# Reshaping an antibody against a plant WD40 repeat-like protein

The starting design was an antibody Fv, its heavy and light variable domains set against the strands and loops of a Transducin/WD40 repeat-like protein from flowering plants. All structures and binding effects here came from evaluating computer models, with nothing measured.

Target: MTDSSMVIDFGELPFDVDFHPTSPLVAAGIITGDLLLCPYATDSQPQRVLEVHAHDESCRTLRFINDGHAIVTGSPDCSILSTDVETRSAIARLENAHG

Starting design: VH: QVQLQQSGADLVRPGASVKLSCTASGFYFNNDRIHWVKQRPEQGLEWIGRIENFDSGTKYAPKFQDKATLTADTSSNTAYLQLSSLTSEDTAVYYCGRIHLSGSWGQGTTLTVSS VL: DIVMTQSQKLMSTSVGDRVSITCKASQIIDRMIAWYQQKPGQSPKPLIYLVSKRYTGVPDRFTGSGSGTDFTLTINNVQSDDLADYFCLQHKKKPLTFGAGTKLELK

The predicted pose of the binder on its target:
Amino acid sequence: MTDSSMVIDFGELPFDVDFHPTSPLVAAGIITGDLLLCPYATDSQPQRVLEVHAHDESCRTLRFINDGHAIVTGSPDCSILSTDVETRSAIARLENAHG
Amino acid sequence: QVQLQQSGADLVRPGASVKLSCTASGFYFNNDRIHWVKQRPEQGLEWIGRIENFDSGTKYAPKFQDKATLTADTSSNTAYLQLSSLTSEDTAVYYCGRIHLSGSWGQGTTLTVSS
Amino acid sequence: DIVMTQSQKLMSTSVGDRVSITCKASQIIDRMIAWYQQKPGQSPKPLIYLVSKRYTGVPDRFTGSGSGTDFTLTINNVQSDDLADYFCLQHKKKPLTFGAGTKLELK
Repeated sequence: MTDSSMVIDFGELPFDVDFHPTSPLVAAGIITGDLLLCPYATDSQPQRVLEVHAHDESCRTLRFINDGHAIVTGSPDCSILSTDVETRSAIARLENAHG
Repeated sequence: QVQLQQSGADLVRPGASVKLSCTASGFYFNNDRIHWVKQRPEQGLEWIGRIENFDSGTKYAPKFQDKATLTADTSSNTAYLQLSSLTSEDTAVYYCGRIHLSGSWGQGTTLTVSS
Repeated sequence: DIVMTQSQKLMSTSVGDRVSITCKASQIIDRMIAWYQQKPGQSPKPLIYLVSKRYTGVPDRFTGSGSGTDFTLTINNVQSDDLADYFCLQHKKKPLTFGAGTKLELK
């Protein structure tokens, strides 16, 4: 079996990662509240395509939704942010998300 | 290159209002937040609040809740700090800044409230 | 509000010395601390974030350490250009709060 794994360095240890369902993209949430989107390849270092300062506190959870058209992030700041993957722009924030 | 360019020094009368500006370049303004900080020699640095640029969502320190109003204009990549009912206690240098991995601060705006 | 205490207001040092500036938080702030340098007439310059990570362009003689509530900025081999005010900032909880600052001056 060949080694098909790769190491993606986000500059900080992520709390959560998720892979885009169809594109070679990975998302990571880090302690600074940032959402990082990185393309990847089998034999190169990924380069960030997007940094979103999604939360005032750590970005603890994230998930691609709608077949990878958006990312939803969650934080101890009690908010949820949705970000459009194609436009790479924040769409909406839900405050006081206690669920 | 990231820059936060602040408006020039201002001299205002007590009781007036003033609107300070902070124009950003070199980063995607809509996905970020602009923080505002007041500095006086005897009081040090005080956080006023921050604004989330894409939806103008604000958070304020309690002592500035009735003094400051933060707004942002994403079409001009500019954040604003409005200070109302000015007194001599509002004489200070005001900074805008970013607080995250690539943080940066503007050069500051000196506000003088002349009695 | 989280109070950030810098117990030393003024520290005298000599070029080549090692100086440690402390900052204590009134509650646990995890790693949500930053350090700033400010020279007269200038805006604060970012030095350290996440306890120990240097911003781009910051010399490696500046190091940060600590955990929980107790944090330290260490300047190794002090240079004359390092004579400035130094502030800590917590950004764990709003309102964000700064230490009162530590002025570093030459003996």

Antibody residues carry H: or L: for heavy or light chain, target residues have no prefix, and numbering is sequential along each chain.

The heavy loops lay across His53 to Asp56 and the strand around Ala90. The light chain met Glu12, Ile31 and Thr32, and also reached Asp56. Each mutant was compared with the parent sequence, the best design up to that point.

## H:Arg33Glu and H:Ile99Val

The first mutant put glutamate in place of H:Arg33 and valine in place of H:Ile99. The arginine had hydrogen-bonded to the backbone from His53 to His55 and formed a salt bridge with Asp56, while the isoleucine only grazed His53. Predicted binding was much weaker, with no reliable pose. Glutamate probably repelled Asp56, though valine may have contributed.

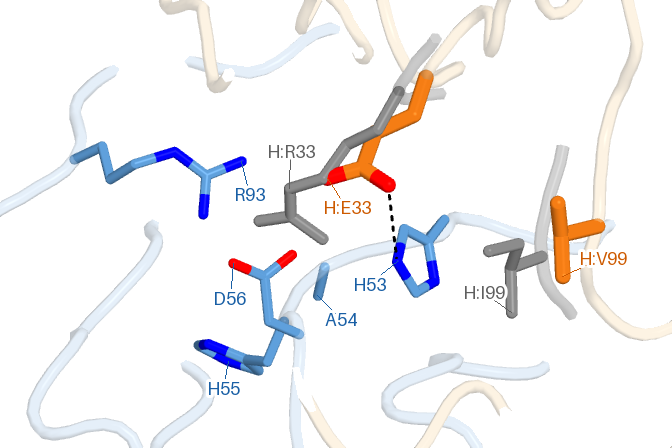
Glutamate at H:33 and valine at H:99 near His53, Asp56 and Arg93, with old side chains gray, new ones orange and target residues blue. Dashes in these pictures mark polar contacts in a single prediction; a bond that most other predictions lack is treated as absent in the text.

## H:Arg33Tyr and L:Leu50Asn

Tyrosine in place of H:Arg33, the partner of Asp56, came with asparagine in place of L:Leu50, which rested on Glu12, Ile31 and Thr32. The pair was predicted to be harmful. The model settled on no pose, perhaps because both a charge pair and nonpolar packing were given up.

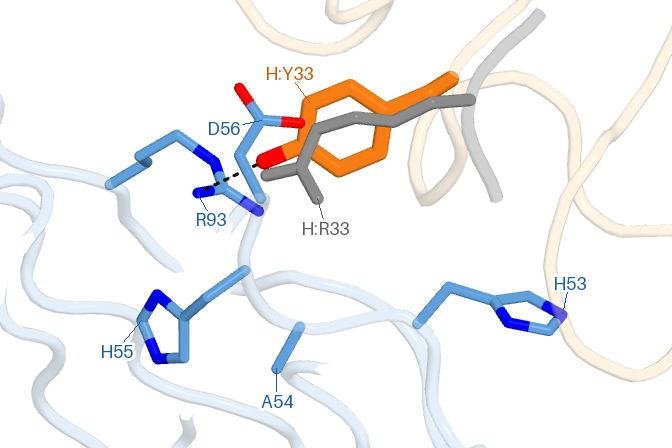
Tyrosine in place of H:Arg33, with His53 to Asp56 and Arg93.

## H:Arg33His and H:Asp55Trp

Histidine went in place of H:Arg33, beside Asp56, and tryptophan in place of H:Asp55, which brushed Arg93. This mutant was less likely to bind, by the model, and its placement was uncertain. Short, mostly neutral histidine may be a poor substitute for arginine, or the tryptophan may have crowded the site.

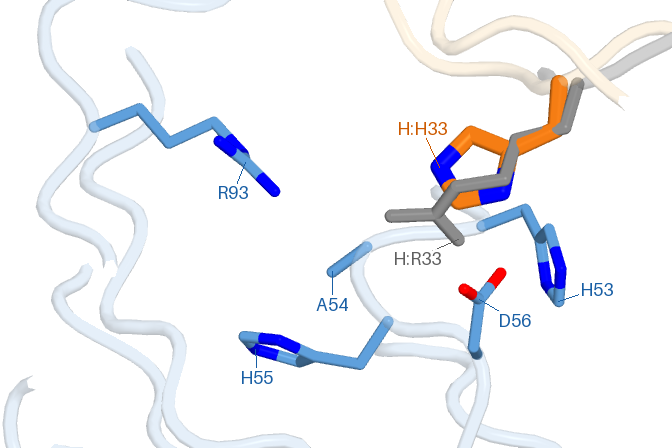
Histidine in place of H:Arg33, with His53 to Asp56 and Arg93.

## H:Tyr28Asn and L:Met32Leu

Next came asparagine in place of H:Tyr28, which skimmed Arg88, and leucine in place of L:Met32, which lay against Ile31. Predicted binding was stronger, and both swaps joined the parent sequence.

Leucine covered Thr32 as well as Ile31, while asparagine only grazed Ser89. Nearby, H:Asn31 shifted from Val52 and His53 toward Ser89. A branched side chain may fit the Ile31 patch more snugly, but neither swap was tested alone.

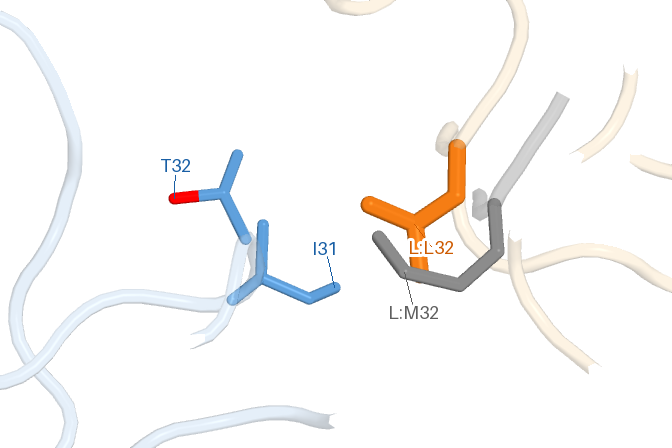
Leucine in place of L:Met32, with Ile31 and Thr32.

## H:Asp32Gly and H:Leu101Phe

This mutant had glycine in place of H:Asp32, at the edge of His53, and phenylalanine in place of H:Leu101, which sat against Asp34 and Glu51. It was much less likely to bind, by the model, and no dependable pose emerged. The ring may have been too bulky, or glycine may have loosened its loop.

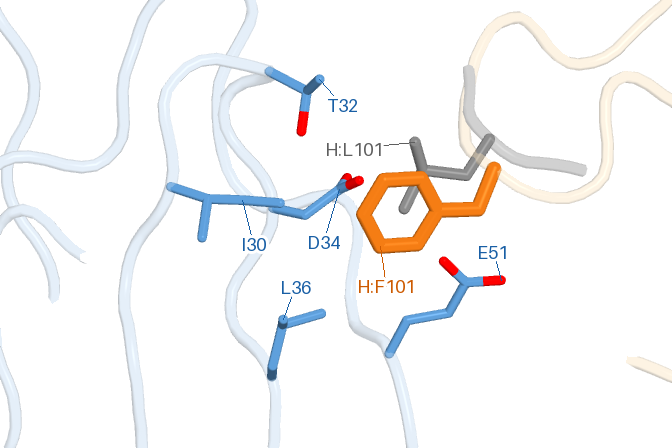
Phenylalanine in place of H:Leu101, with Ile30, Thr32, Asp34, Leu36 and Glu51.

## L:Asp30Ala and L:Arg31His

Alanine in place of L:Asp30, which lightly touched Ile31, accompanied histidine in place of L:Arg31, a salt-bridge partner of Glu12. Together they were predicted to be harmful. Alanine still brushed Ile31, but histidine offered Glu12 only a hydrogen bond, suggesting that the lost charge mattered.

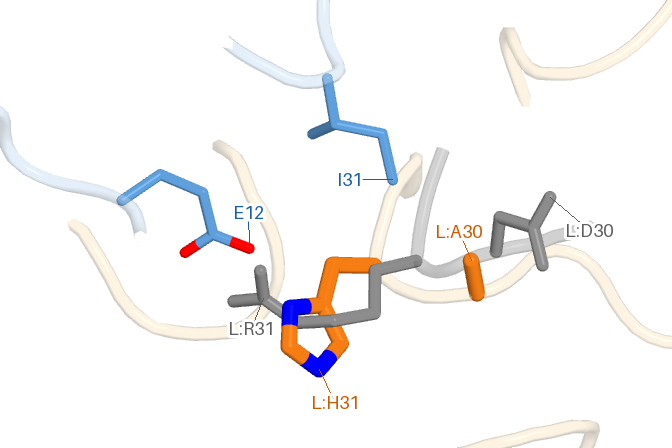
Histidine at L:31 and alanine at L:30, with Glu12 and Ile31.

## H:Leu101Tyr and L:Leu50Phe

Tyrosine went in place of H:Leu101, against Asp34 and Glu51, and phenylalanine in place of L:Leu50, against Glu12 and Thr32. Predicted binding became much weaker. The model found no convincing arrangement, so it is only an inference that one or both sites lacked room for a ring.

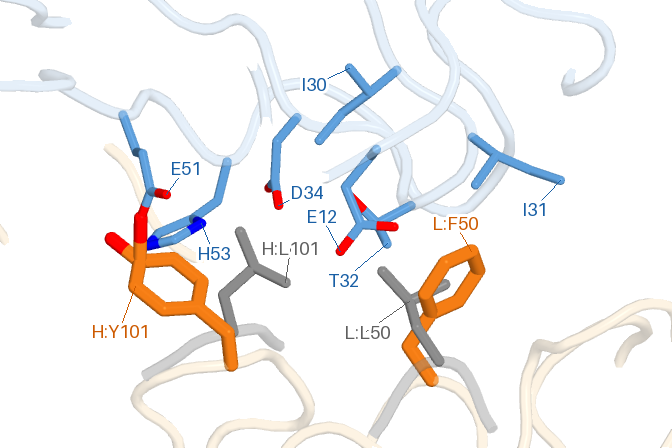
Tyrosine at H:101 and phenylalanine at L:50, with Glu12, Thr32, Asp34 and Glu51.

## H:Arg33Thr and H:Leu101Glu

Here threonine stood in place of H:Arg33, which bridged to Asp56, and glutamate in place of H:Leu101, the neighbor of Asp34 and Glu51. The swaps were predicted to be very harmful, leaving the pose unresolved. Removing a positive charge and adding a negative one probably suited this acidic surface badly.

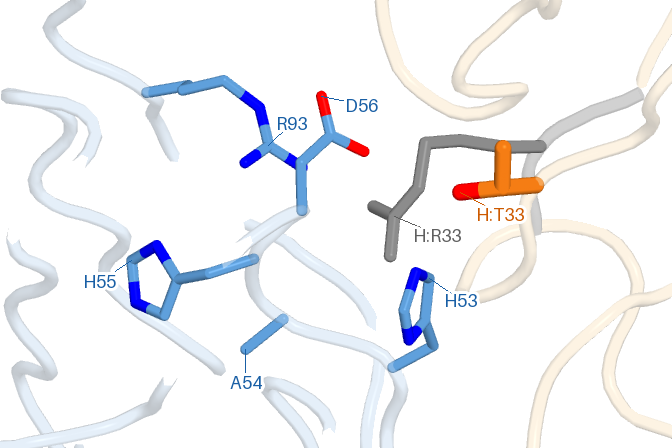
Threonine in place of H:Arg33, with His53 to Asp56 and Arg93.

## H:Glu52Phe and H:His100Gln

Phenylalanine in place of H:Glu52, which formed a salt bridge with Arg93, was paired with glutamine in place of H:His100, which leaned on His53. The combination was predicted to be harmless, though no real gain, and the parent sequence stayed.

Phenylalanine lay against Arg93, and glutamine hydrogen-bonded to the Thr32 backbone. These contacts may have offset the lost salt bridge, since aromatic rings can interact well with arginine.

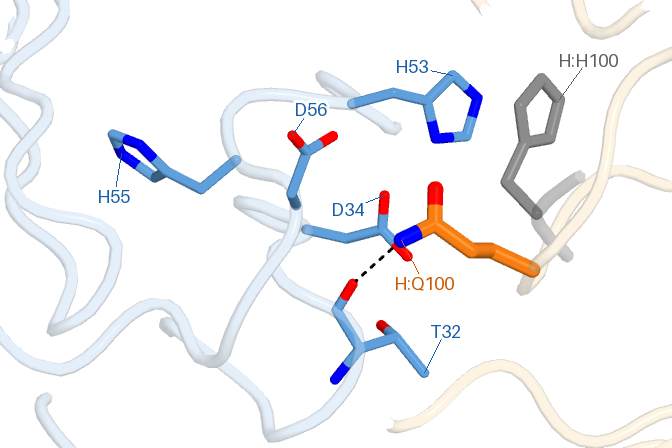
Glutamine in place of H:His100, with Thr32, Asp34, His53, His55 and Asp56.

## H:Glu52Phe and H:His100Lys

Phenylalanine in place of H:Glu52, the partner of Arg93, returned with lysine in place of H:His100, beside His53. This design was much more likely to bind, by the model, and became the parent sequence.

Phenylalanine again met Arg93, while lysine lay along Thr32 and hydrogen-bonded to the backbones of Thr32, His55 and Asp56. Only lysine distinguished this mutant from the previous one, so it accounted for the difference. Its long, charged side chain probably suited a cluster of backbone carbonyl oxygens.

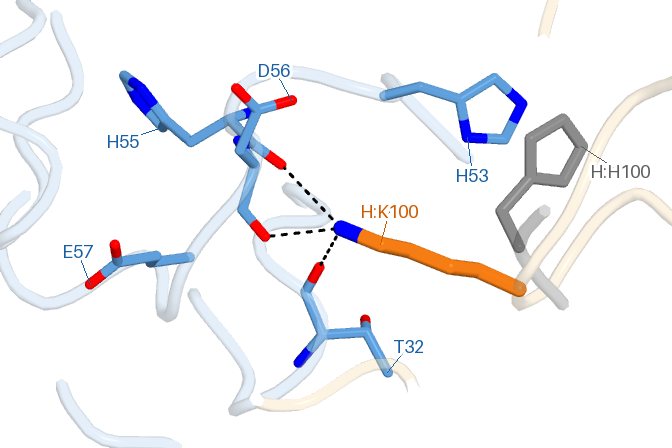
Lysine in place of H:His100, with Thr32, His53, His55, Asp56 and Glu57.

## H:Phe54Val and H:Lys59Leu

Valine went in place of H:Phe54, which covered Ala90 through Arg93, and leucine in place of H:Lys59, which paired with Glu95. Predicted binding was weaker. Valine only grazed Ala90, leucine just reached Asp56, and L:Lys94 lost its salt bridge to Asp56. Both lost coverage and lost charge pairs could explain the decline.

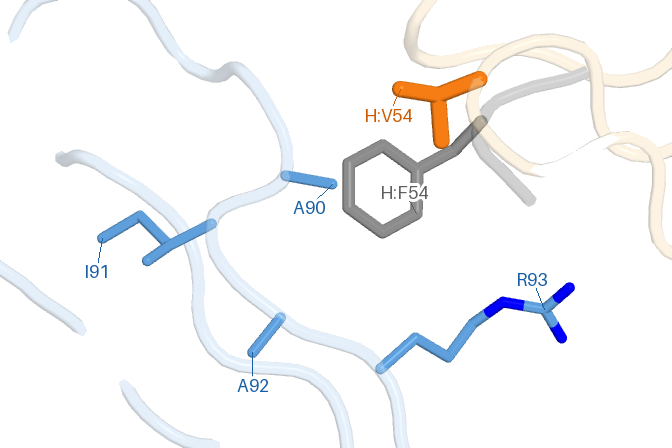
Valine in place of H:Phe54, with Ala90 to Arg93.

## H:Phe52Ile and L:Leu50Met

This mutant carried isoleucine in place of H:Phe52, against Arg93, and methionine in place of L:Leu50, against Glu12 and Thr32. By the model, it was far less likely to bind. Both positions kept their partners and methionine added Ile31, although H:Asn28 and H:Asn31 lost hold of Ser89. The contacts did not readily explain so large a drop.

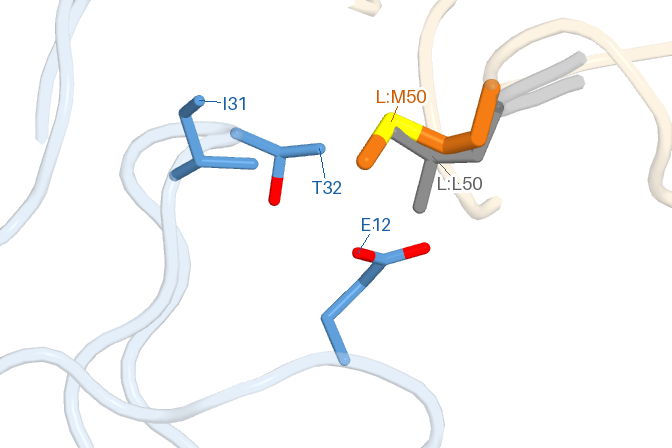
Methionine in place of L:Leu50, with Glu12, Ile31 and Thr32.

## H:Asp32Asn and H:Arg33Lys

Asparagine came in place of H:Asp32, which rested on His53, and lysine in place of H:Arg33, which bound Asp56 and the His53 and Ala54 backbones. These conservative swaps were predicted to be very harmful.

Asparagine hydrogen-bonded to His53, and lysine kept the salt bridge. However, lysine reached the backbone only at His55, where H:Lys100 lost its bond. Arginine's broad, branched tip may matter beyond its charge, though asparagine could share the blame.

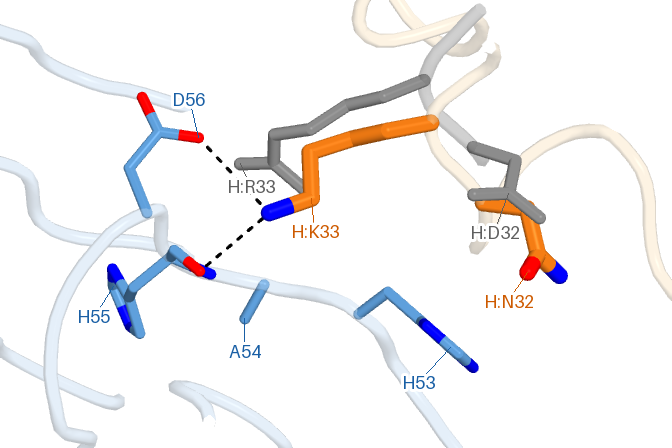
Lysine at H:33 and asparagine at H:32, with His53 to Asp56.

## H:Asn53Pro and L:His91Glu

Proline in place of H:Asn53, which had no lasting target contact, came with glutamate in place of L:His91, which skimmed Thr32. The pair was predicted to be helpful and entered the parent sequence. Neither new residue steadily touched the target, and H:Lys100 lost its bond to His55, so contacts left the gain unexplained. Proline may have stiffened its loop.

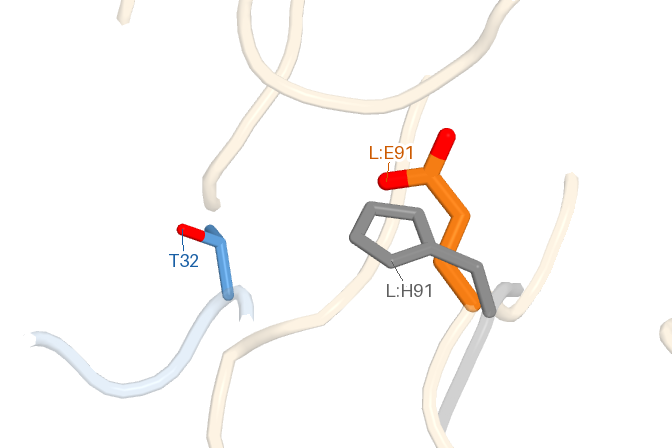
Glutamate in place of L:His91, with Thr32.

## H:Asp32Tyr and H:Phe54His

Tyrosine went in place of H:Asp32, against His53, and histidine in place of H:Phe54, spanning Ala90 to Arg93. Predicted binding was far weaker. Tyrosine hydrogen-bonded to the Glu51 backbone and histidine to those of Ala90 and Ile91, but histidine no longer covered Ala92 or Arg93. The new polar bonds apparently did not repay the lost packing.

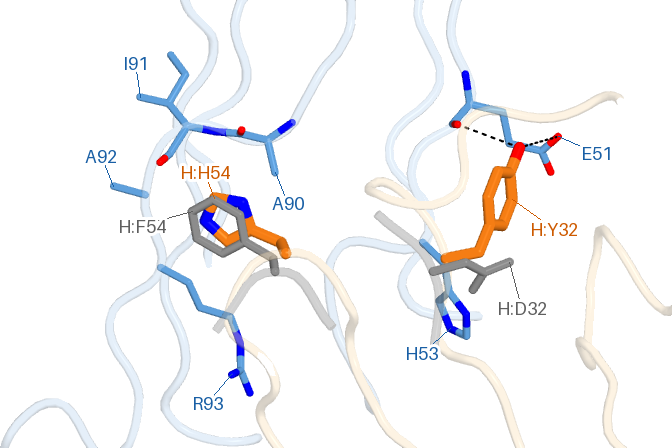
Histidine at H:54 and tyrosine at H:32, with Glu51, His53 and Ala90 to Arg93.

## L:Leu32His and L:Lys53Arg

Histidine in place of L:Leu32, which covered Ile31 and Thr32, was combined with arginine in place of L:Lys53, which bound Glu12 and the Gly11 backbone. The result was less likely to bind, by the model. Arginine kept the salt bridge but missed Gly11, and histidine touched only Ile31. Either loss could have mattered.

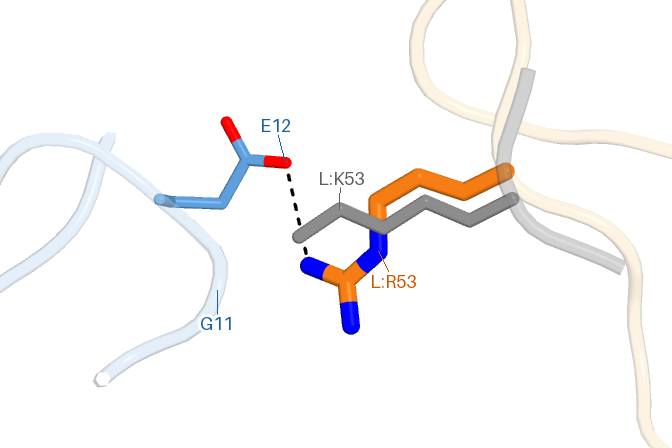
Arginine in place of L:Lys53, with Gly11 and Glu12.

## The final design

The best design carried H:Asn28, H:Phe52, H:Pro53, H:Lys100, L:Leu32 and L:Glu91. Its interface was modelled with confidence, and its predicted binding was much stronger than the starting design's.

Final design: VH: QVQLQQSGADLVRPGASVKLSCTASGFNFNNDRIHWVKQRPEQGLEWIGRIFPFDSGTKYAPKFQDKATLTADTSSNTAYLQLSSLTSEDTAVYYCGRIKLSGSWGQGTTLTVSS VL: DIVMTQSQKLMSTSVGDRVSITCKASQIIDRLIAWYQQKPGQSPKPLIYLVSKRYTGVPDRFTGSGSGTDFTLTINNVQSDDLADYFCLQEKKKPLTFGAGTKLELK

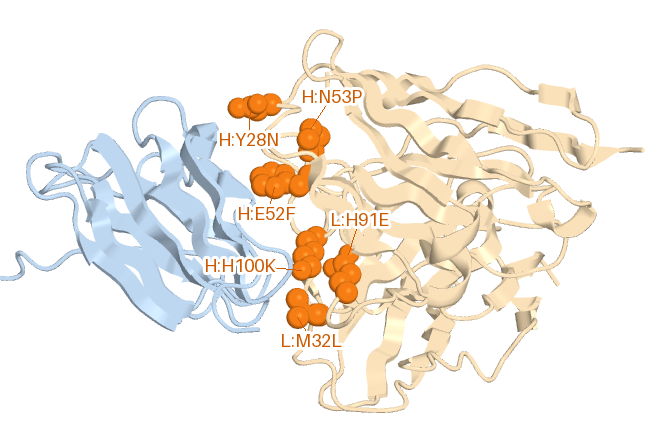
The final complex, with the target pale blue, the binder pale orange and changed side chains as orange spheres.

## What this target wants

The predictions favored long, positive side chains around the His53 to Asp56 loop: arginine at H:33 and lysine at H:100, both hydrogen-bonding to backbone. H:Arg50 and L:Lys94 also paired with Asp56, L:Arg31 and L:Lys53 with Glu12, and H:Lys59 with Glu95.

They also favored leucines at H:101, L:32 and L:50 over the surface around Ile31 and Thr32, and phenylalanine at H:54 across Ala90 to Arg93. H:Phe52 and H:Asp55 met Arg93, while H:Asp32 rested on His53.

Swaps came in pairs, so most single preferences remain inferences. The model's results argued against replacing H:Arg33, even with lysine, putting rings where those leucines sat, adding negative charge near Asp34, Glu51 or Asp56, and trading broad nonpolar packing for extra hydrogen bonds.